# A nanobody for a DUF86 domain-containing protein, one mutation at a time

The target is a DUF86 domain-containing protein from Gammaproteobacteria.

Target sequence: MLTLNLTRAVQLCVDTGAHLVTATLFPPPDTMGQTFDILMEAGIIHADLAGRMKKAVGFRNLAIHNGDAINWSIVYAIAQHHLTDFEDFAKAVVALL

Starting nanobody, the first parent sequence, numbered straight along the chain: QVQLQESGGGLVQPGGSLRLSCTASESSVRVFQMGWYRQISGKERELVARITMANGSTDYSDSVKGRFTITRDNTKNTVYLQMNSLKRGDTAVYYCNALVAYRGTLSAIWGQGTQVTVSS

Structure prediction before any mutation:
């Protein structure tokens, strides 16, 4: 359940970001990480937050792409280092309202 | 509704200069990016220049680099495009564009277009 909740948190941020990207004139992103690059380039989020969110996506991809086994050290790293990143992204989105 | 007020177009000889301006006219709007796209007759709109309002970062099409300069005045939600060394190929309708947040909605909005004609 911890792995599902962290992966879902990253996916919700990517989905929210992709929705915001549709309001811009940038072409749609090819990768999850590019979503945050577009938001940065459009001035919607600061470069530091974009970098942190791209790292969170990278960790999520590592945790999932190993097939049969969840890499628990990666899951633990996400929990230790990226929890505030999801909060900070949510705050940036709420500030648009 | 957020509206864009455009000015500054006209007729100019090759090698001449023009300055366009564009203002987002609502006091409660947040403006993230502004700039110009142009539509050359028979073609799709293309990016000319764009500026990020918070940090001044700019993006130019290759065809205008070194000749056009975009600047901003955040206190007026206004951008300016200085167009130097104009060529016949710069003849187009220039549309101001702004990425704005207004009443909880993020959207790209367009001006009505400004004709620029470069002809001898």
């Amino acid at each position: 359940m911890l792995t599902l909740n962290l992966t879902r948190a990253v996916q919700l941020c990517v989905d929210t970001g992709a929705h915001l990207v549709t309001a811009t004139l940038f072409p749609p992103p090819d990768t999850m990480g590019q979503t945050f690059d577009i938001l940065m380039e459009a001035g919607i989020i600061h470069a530091d937050l974009a970098g942190r969110m791209k790292k969170a996506v990278g960790f999520r991809n590592l945790a999932i792409h190993n097939g049969d086994a969840i890499n628990w050290s990666i899951v633990y790293a996400i929990a230790q280092h990226h929890l505030t990143d999801f909060e900070d992204f949510a705050k940036a989105v709420v500030a648009l309202l | 509704q957020v509206q864009l007020q455009e000015s500054g177009g006209g007729l100019v000889q090759p090698g001449g200069s023009l300055r366009l301006s564009c203002t987002a006219s609502e006091s409660s709007v947040r403006v993230f990016q502004m700039g110009w796209y142009r539509q050359i007759s028979g073609k799709e709109r293309e990016l000319v220049a764009r500026i990020t309002m918070a940090n001044g970062s700019t993006d130019y099409s290759d065809s205008v680099k070194g000749r056009f300069t975009i600047t901003r005045d955040n206190t007026k939600n206004t951008v300016y495009l200085q167009m130097n060394s104009l060529k016949r190929g710069d003849t187009a309708v220039y549309y101001c564009n702004a990425l704005v947040a207004y009443r909880g909605t993020l959207s790209a909005i367009w001006g009505q277009g400004t004709q620029v004609t470069v002809s001898s």

Every structure and every binding effect described here is computed from models, not measured at the bench.

## 1. Q33D

Problem: In CDR1 of the nanobody, Q33 hydrogen-bonds through its side chain to the backbone of target residue E41 and rests against A42. What happens when Q33D swaps this neutral side chain for a shorter, acidic one?

Solution: Q33D is predicted to diminish binding severely, so the parent sequence stays. The model no longer settles on a trustworthy arrangement, leaving no reliable new contacts to describe. A likely reason is charge: D33 would bring a negative charge close to E41, which is also negative.

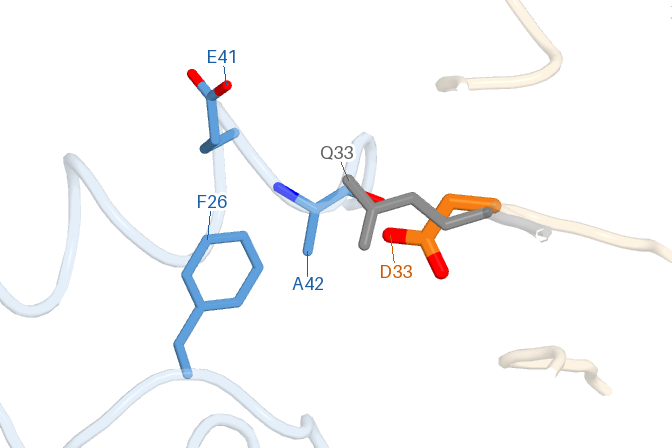
Close-up of Q33D laid onto the earlier design's pose, with the old side chain gray, the new one orange and target residues F26, E41 and A42 blue. Dashes in these pictures mark polar contacts in a single prediction; the text counts only contacts that most of the models share.

## 2. R50I

Problem: R50, in CDR2, lies against the aromatic ring of the target's F26. R50I replaces a long, positively charged side chain with a shorter, purely greasy one. Can I50 do the same job?

Solution: The mutation is predicted to diminish binding by a large margin, and it is not kept. No dependable interface emerges for I50. The loss of arginine's charge and length probably matters here, even though the neighbor it touches is hydrophobic.

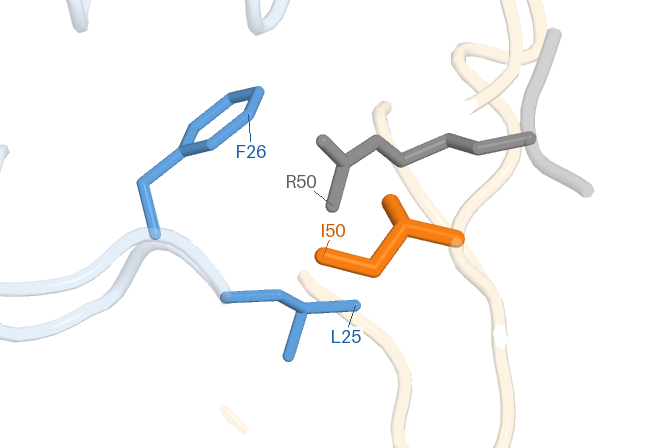
Close-up of R50I, with target residues L25 and F26.

## 3. A101S

Problem: A101, in CDR3, only grazes target residue L96. A101S adds a small hydroxyl group. Does a little polarity help at this spot?

Solution: Predicted binding is essentially unchanged, and the parent sequence carries on without the mutation. S101 does form a side-chain hydrogen bond to the backbone of L96, but elsewhere the binder's T52 loses its hydrogen bond to the backbone of E41. One gain and one loss may roughly cancel.

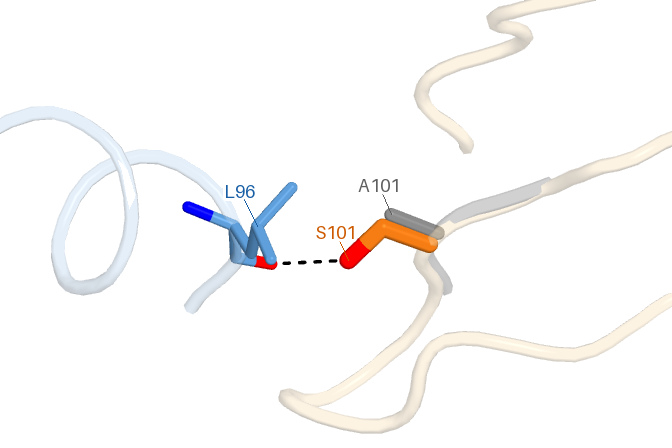
Close-up of A101S, with target residue L96.

## 4. F32G

Problem: F32, in CDR1, packs its aromatic ring against I44 and L96 of the target. F32G removes the side chain altogether. How much does the interface depend on that ring?

Solution: A great deal, according to the model: F32G is predicted to diminish binding drastically and is dropped. The predicted complex loses its definition. Glycine has no side chain with which to cover I44 and L96, which is the probable cause.

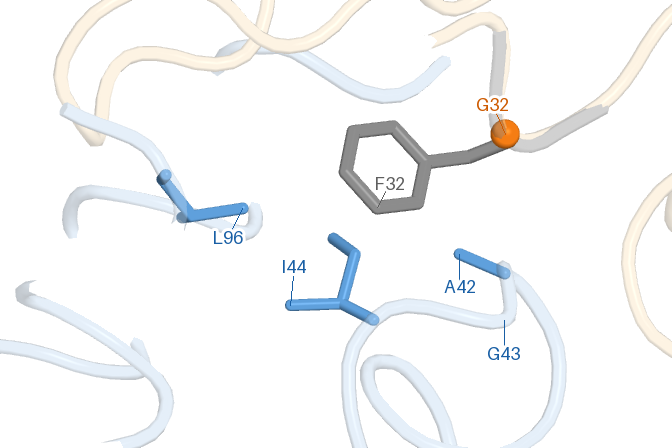
Close-up of F32G laid onto the earlier design's pose, with target residues A42, G43, I44 and L96.

## 5. R30E

Problem: R30, also in CDR1, sits at the margin, with only slight contact to the target's A95 and L96. R30E reverses its charge from positive to negative. Does a residue with so little contact matter?

Solution: The step is predicted to diminish binding strongly, and the parent sequence remains as it was. No reliable placement is found for the variant. R30's faint contacts do not account for so large an effect; the charge reversal is a possible cause, but no more than that.

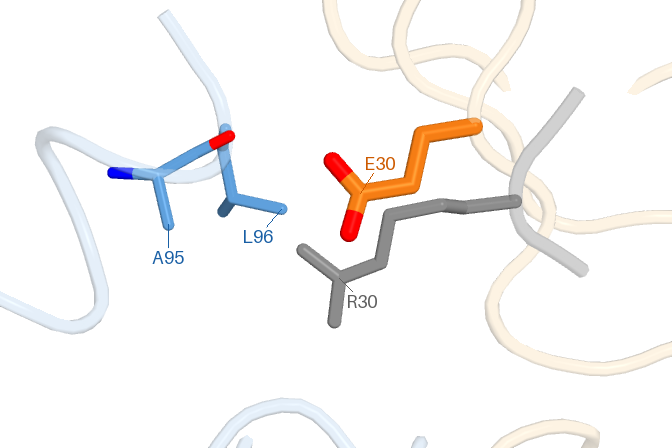
Close-up of R30E, with target residues A95 and L96.

## 6. N55W

Problem: N55, in CDR2, has no steady contact with the target. N55W puts a large aromatic side chain in its place. Is there anything nearby for it to touch?

Solution: N55W is predicted to boost binding, and it becomes part of the parent sequence. W55 packs on target residues G43, I45 and H46, while F32 and T52 of the binder both gain contact with G43. T52 gives up its hydrogen bond to the backbone of E41. The broad aromatic surface probably more than repays that loss.

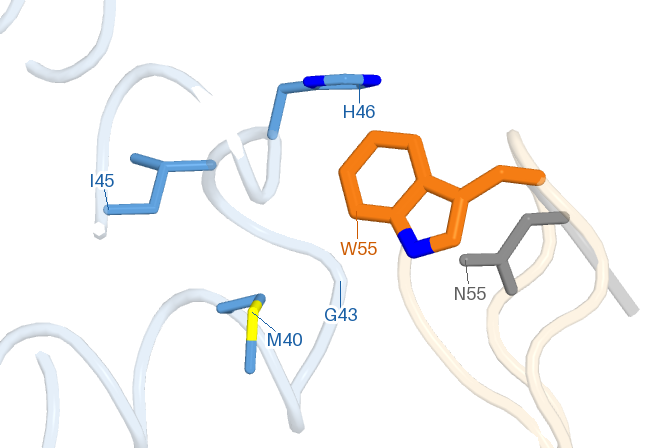
Close-up of N55W, with target residues M40, G43, I45 and H46.

## 7. A101H

Problem: With W55 in place, position 101 comes up again. A101 still only skims L96 of the target. A101H brings a larger side chain that is both polar and aromatic. What can it reach?

Solution: This mutation, too, is predicted to boost binding, and it joins N55W in the parent sequence. H101 hydrogen-bonds through its side chain to the backbone of A95 and packs on L96. Histidine's size and mixed character plausibly let it do both at once.

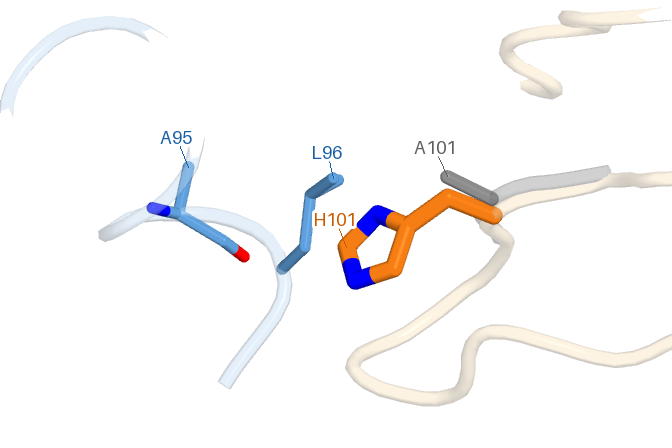
Close-up of A101H, with target residues A95 and L96.

## 8. V100I

Problem: Next door in CDR3, V100 makes no steady contact with the target. V100I lengthens a greasy side chain slightly. Is the extra bulk felt?

Solution: Hardly at all: predicted binding stays about level, and V100 is retained. I100 has no steady target contact either. A small change between two similar side chains, neither of them engaged with the target, would be expected to do little.

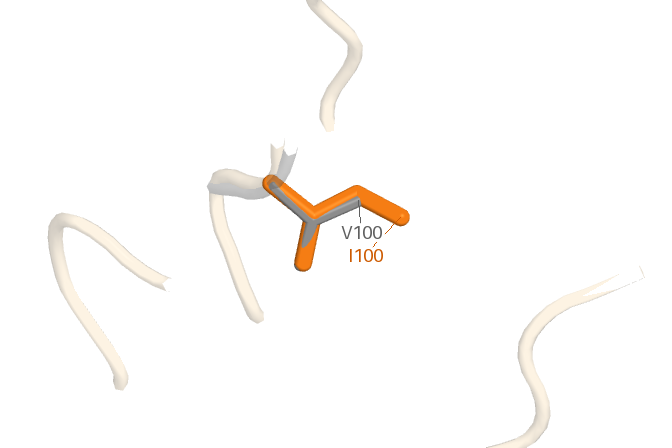
Close-up of V100I, where no target residue is close enough to be drawn.

## 9. T52E

Problem: T52, in CDR2, now packs on the target's G43. T52E exchanges a small, neutral side chain for a longer, negatively charged one. Does the position tolerate an acid?

Solution: T52E is predicted to diminish binding, though less drastically than the most damaging steps so far, and it is left out. E52 still packs on G43, so the listed contacts do not explain the drop. The added negative charge, in the neighborhood of the target's E41, is one possible reason.

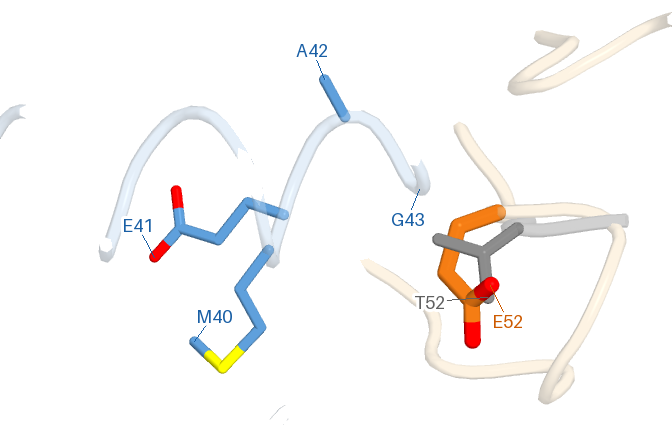
Close-up of T52E, with target residues M40, E41, A42 and G43.

## 10. Q33N

Problem: Q33 still holds its side-chain hydrogen bond to the backbone of E41 and its packing on A42. Q33N keeps the same type of polar group on a shorter side chain. Is the lost length important?

Solution: Predicted binding barely moves, and Q33 stays. N33 hydrogen-bonds to the backbone of A42 instead of E41 and still packs on A42. A neutral, polar side chain seems able to find a substitute partner here, which fits the idea that charge, rather than shortness, is the trouble with D33.

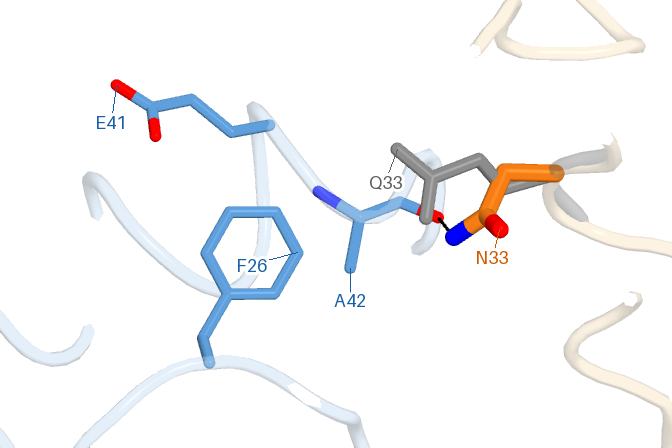
Close-up of Q33N, with target residues F26, E41 and A42.

## 11. F32Q

Problem: F32 now packs on G43, I44 and L96 of the target. F32Q keeps some bulk but trades the aromatic ring for a polar chain. Is bulk alone enough?

Solution: The mutation is predicted to diminish binding heavily, and F32 is kept. Q32 makes only faint contact with A42, G43, I44 and L96, and the binder's L106 loses its packing on L20. R30 gains a hydrogen bond to the backbone of A95, which evidently does not compensate. A polar side chain is probably a poor match for this greasy surface.

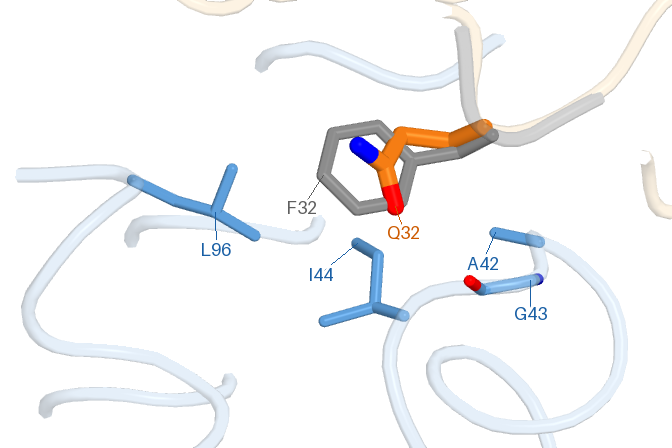
Close-up of F32Q, with target residues A42, G43, I44 and L96.

## 12. Q33V

Problem: Q33V tests the same CDR1 position with a nonpolar side chain. Q33 offers both a hydrogen bond to the backbone of E41 and packing on A42. Can packing alone suffice?

Solution: Q33V is predicted to diminish binding, so Q33 remains. V33 still packs on A42, but its side chain cannot hydrogen-bond. H101 also loses its bond to the backbone of A95. The missing polar contacts are the likely cost.

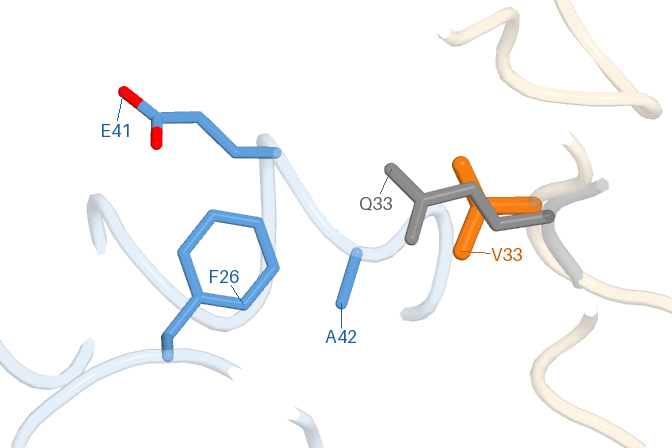
Close-up of Q33V, with target residues F26, E41 and A42.

## 13. N97T

Problem: N97, in CDR3, packs on the target's L25. N97T substitutes another small polar residue. Does the exact identity matter?

Solution: Apparently not: predicted binding is about the same, and the parent sequence keeps N97. T97 packs on L25 just as N97 does, and this preserved contact fits the flat result.

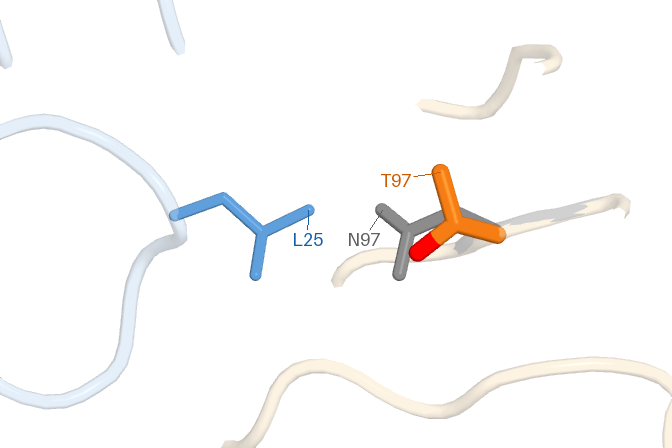
Close-up of N97T, with target residue L25.

## 14. A108W

Problem: A108, in CDR3, pairs backbone to backbone with the target's A23 and packs on L25. A108W installs the largest natural side chain at this snug position. Does more surface mean a better fit?

Solution: A108W is predicted to diminish binding greatly, and A108 stays. W108 gains packing on T24 and F26, keeps L25 and hydrogen-bonds to the backbone of T24, while L99 picks up A42. Yet the pairing with A23 is gone, and Q33, Y37 and R50 lose their packing on A42, L25 and F26 respectively. The bulk probably displaces neighbors that already fit.

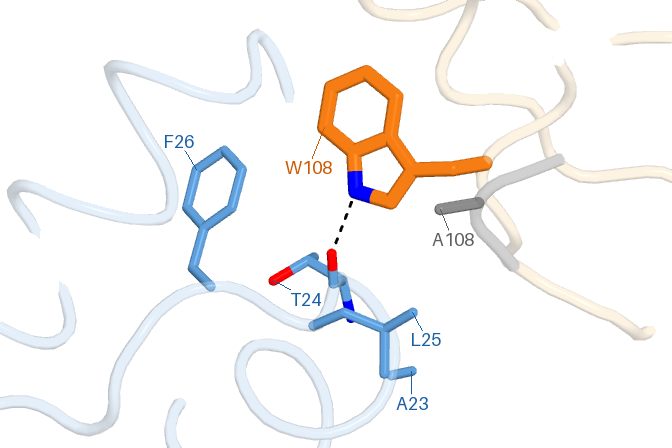
Close-up of A108W, with target residues A23, T24, L25 and F26.

## 15. R50Y

Problem: R50 continues to lie against the target's F26. R50Y offers an aromatic ring in place of the charged chain. Would ring against ring work as well?

Solution: The model says no: R50Y is predicted to diminish binding severely, and R50 is retained. No trustworthy interface forms. Since I50 and Y50 both lack arginine's positive charge, that charge is a reasonable suspect.

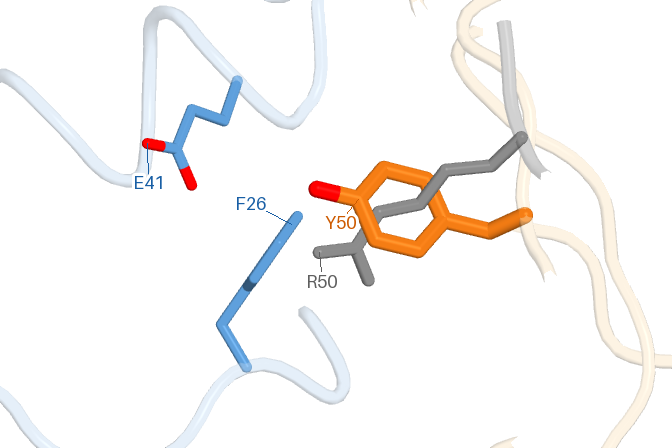
Close-up of R50Y, with target residues F26 and E41.

## 16. L99Y

Problem: L99, in CDR3, packs on T24 and I44 of the target. L99Y swaps a compact greasy side chain for a larger aromatic one with a hydroxyl group. Is there room for it?

Solution: L99Y is predicted to diminish binding very strongly, and L99 is kept. The modelled complex is not reliable enough to show where Y99 goes. Its greater size or added polarity may be at fault; this single variant cannot separate the two.

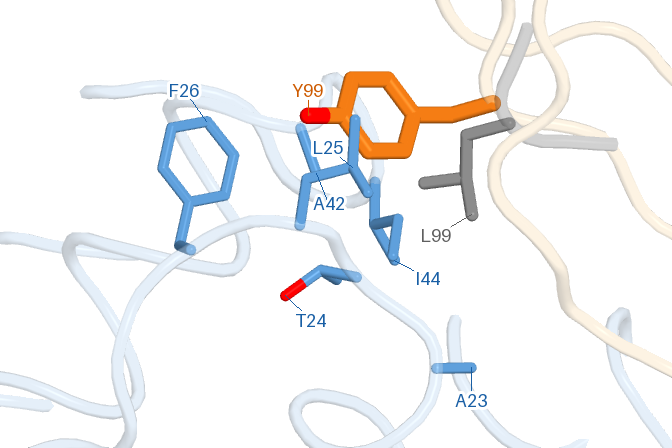
Close-up of L99Y, with target residues A23, T24, L25, F26, A42 and I44.

## 17. L106G

Problem: L106, in CDR3, packs on L20 and A23 of the target. L106G strips the side chain away. Can the surrounding contacts hold without it?

Solution: The step is predicted to diminish binding profoundly, so L106 stays. The interface is no longer confidently placed. Glycine leaves nothing to cover L20 and A23, the likeliest explanation.

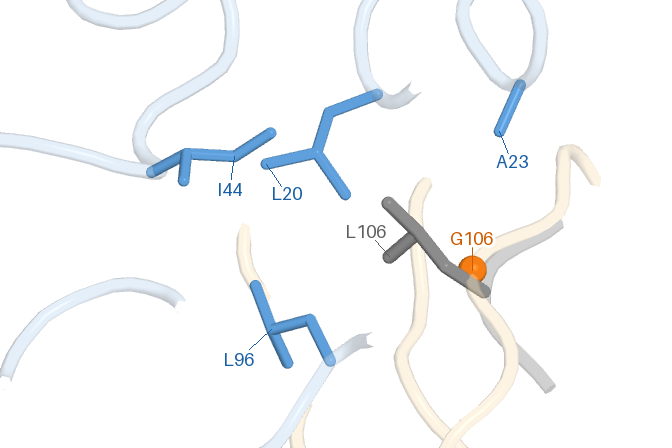
Close-up of L106G laid onto the earlier design's pose, with target residues L20, A23, I44 and L96.

## What this target wants from a binder

The best design overall is the starting nanobody carrying N55W and A101H, predicted to bind far better than the start.

Final sequence: QVQLQESGGGLVQPGGSLRLSCTASESSVRVFQMGWYRQISGKERELVARITMAWGSTDYSDSVKGRFTITRDNTKNTVYLQMNSLKRGDTAVYYCNALVHYRGTLSAIWGQGTQVTVSS

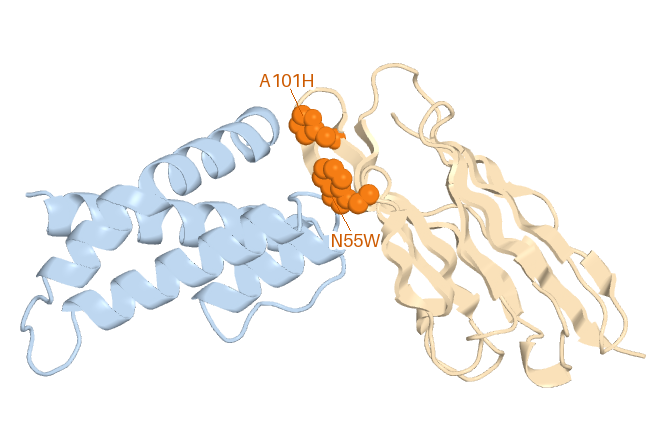
The whole final complex, with the target pale blue, the binder pale orange and the side chains that differ from the start shown as orange spheres.

The predictions favor a greasy core. F32 covers G43, I44 and L96, L99 covers T24 and I44, and L106 covers L20 and A23. Position 32 appears to need its aromatic ring, since neither G nor Q replaces it; position 106 needs a side chain; and position 99 favors leucine over tyrosine.

Around that core, polarity has to be placed with care. Position 33 favors a neutral side chain that can hydrogen-bond to the target's backbone near E41 and A42: Q and N score alike in the predictions, V is weaker and D far weaker. Position 50 favors arginine beside F26, and acids are best avoided at 30, 33 and 52, although the reason is less certain at 30 and 52.

At the edges, there is room to add contact. A tryptophan at 55 reaches toward H46, and a histidine at 101 engages A95 and L96, whereas serine at 101, tried before W55 was present, brings no clear change. Position 108 favors a small residue that keeps its backbone pairing with A23. The general lesson is to fill unused space at the rim and leave well-packed positions alone.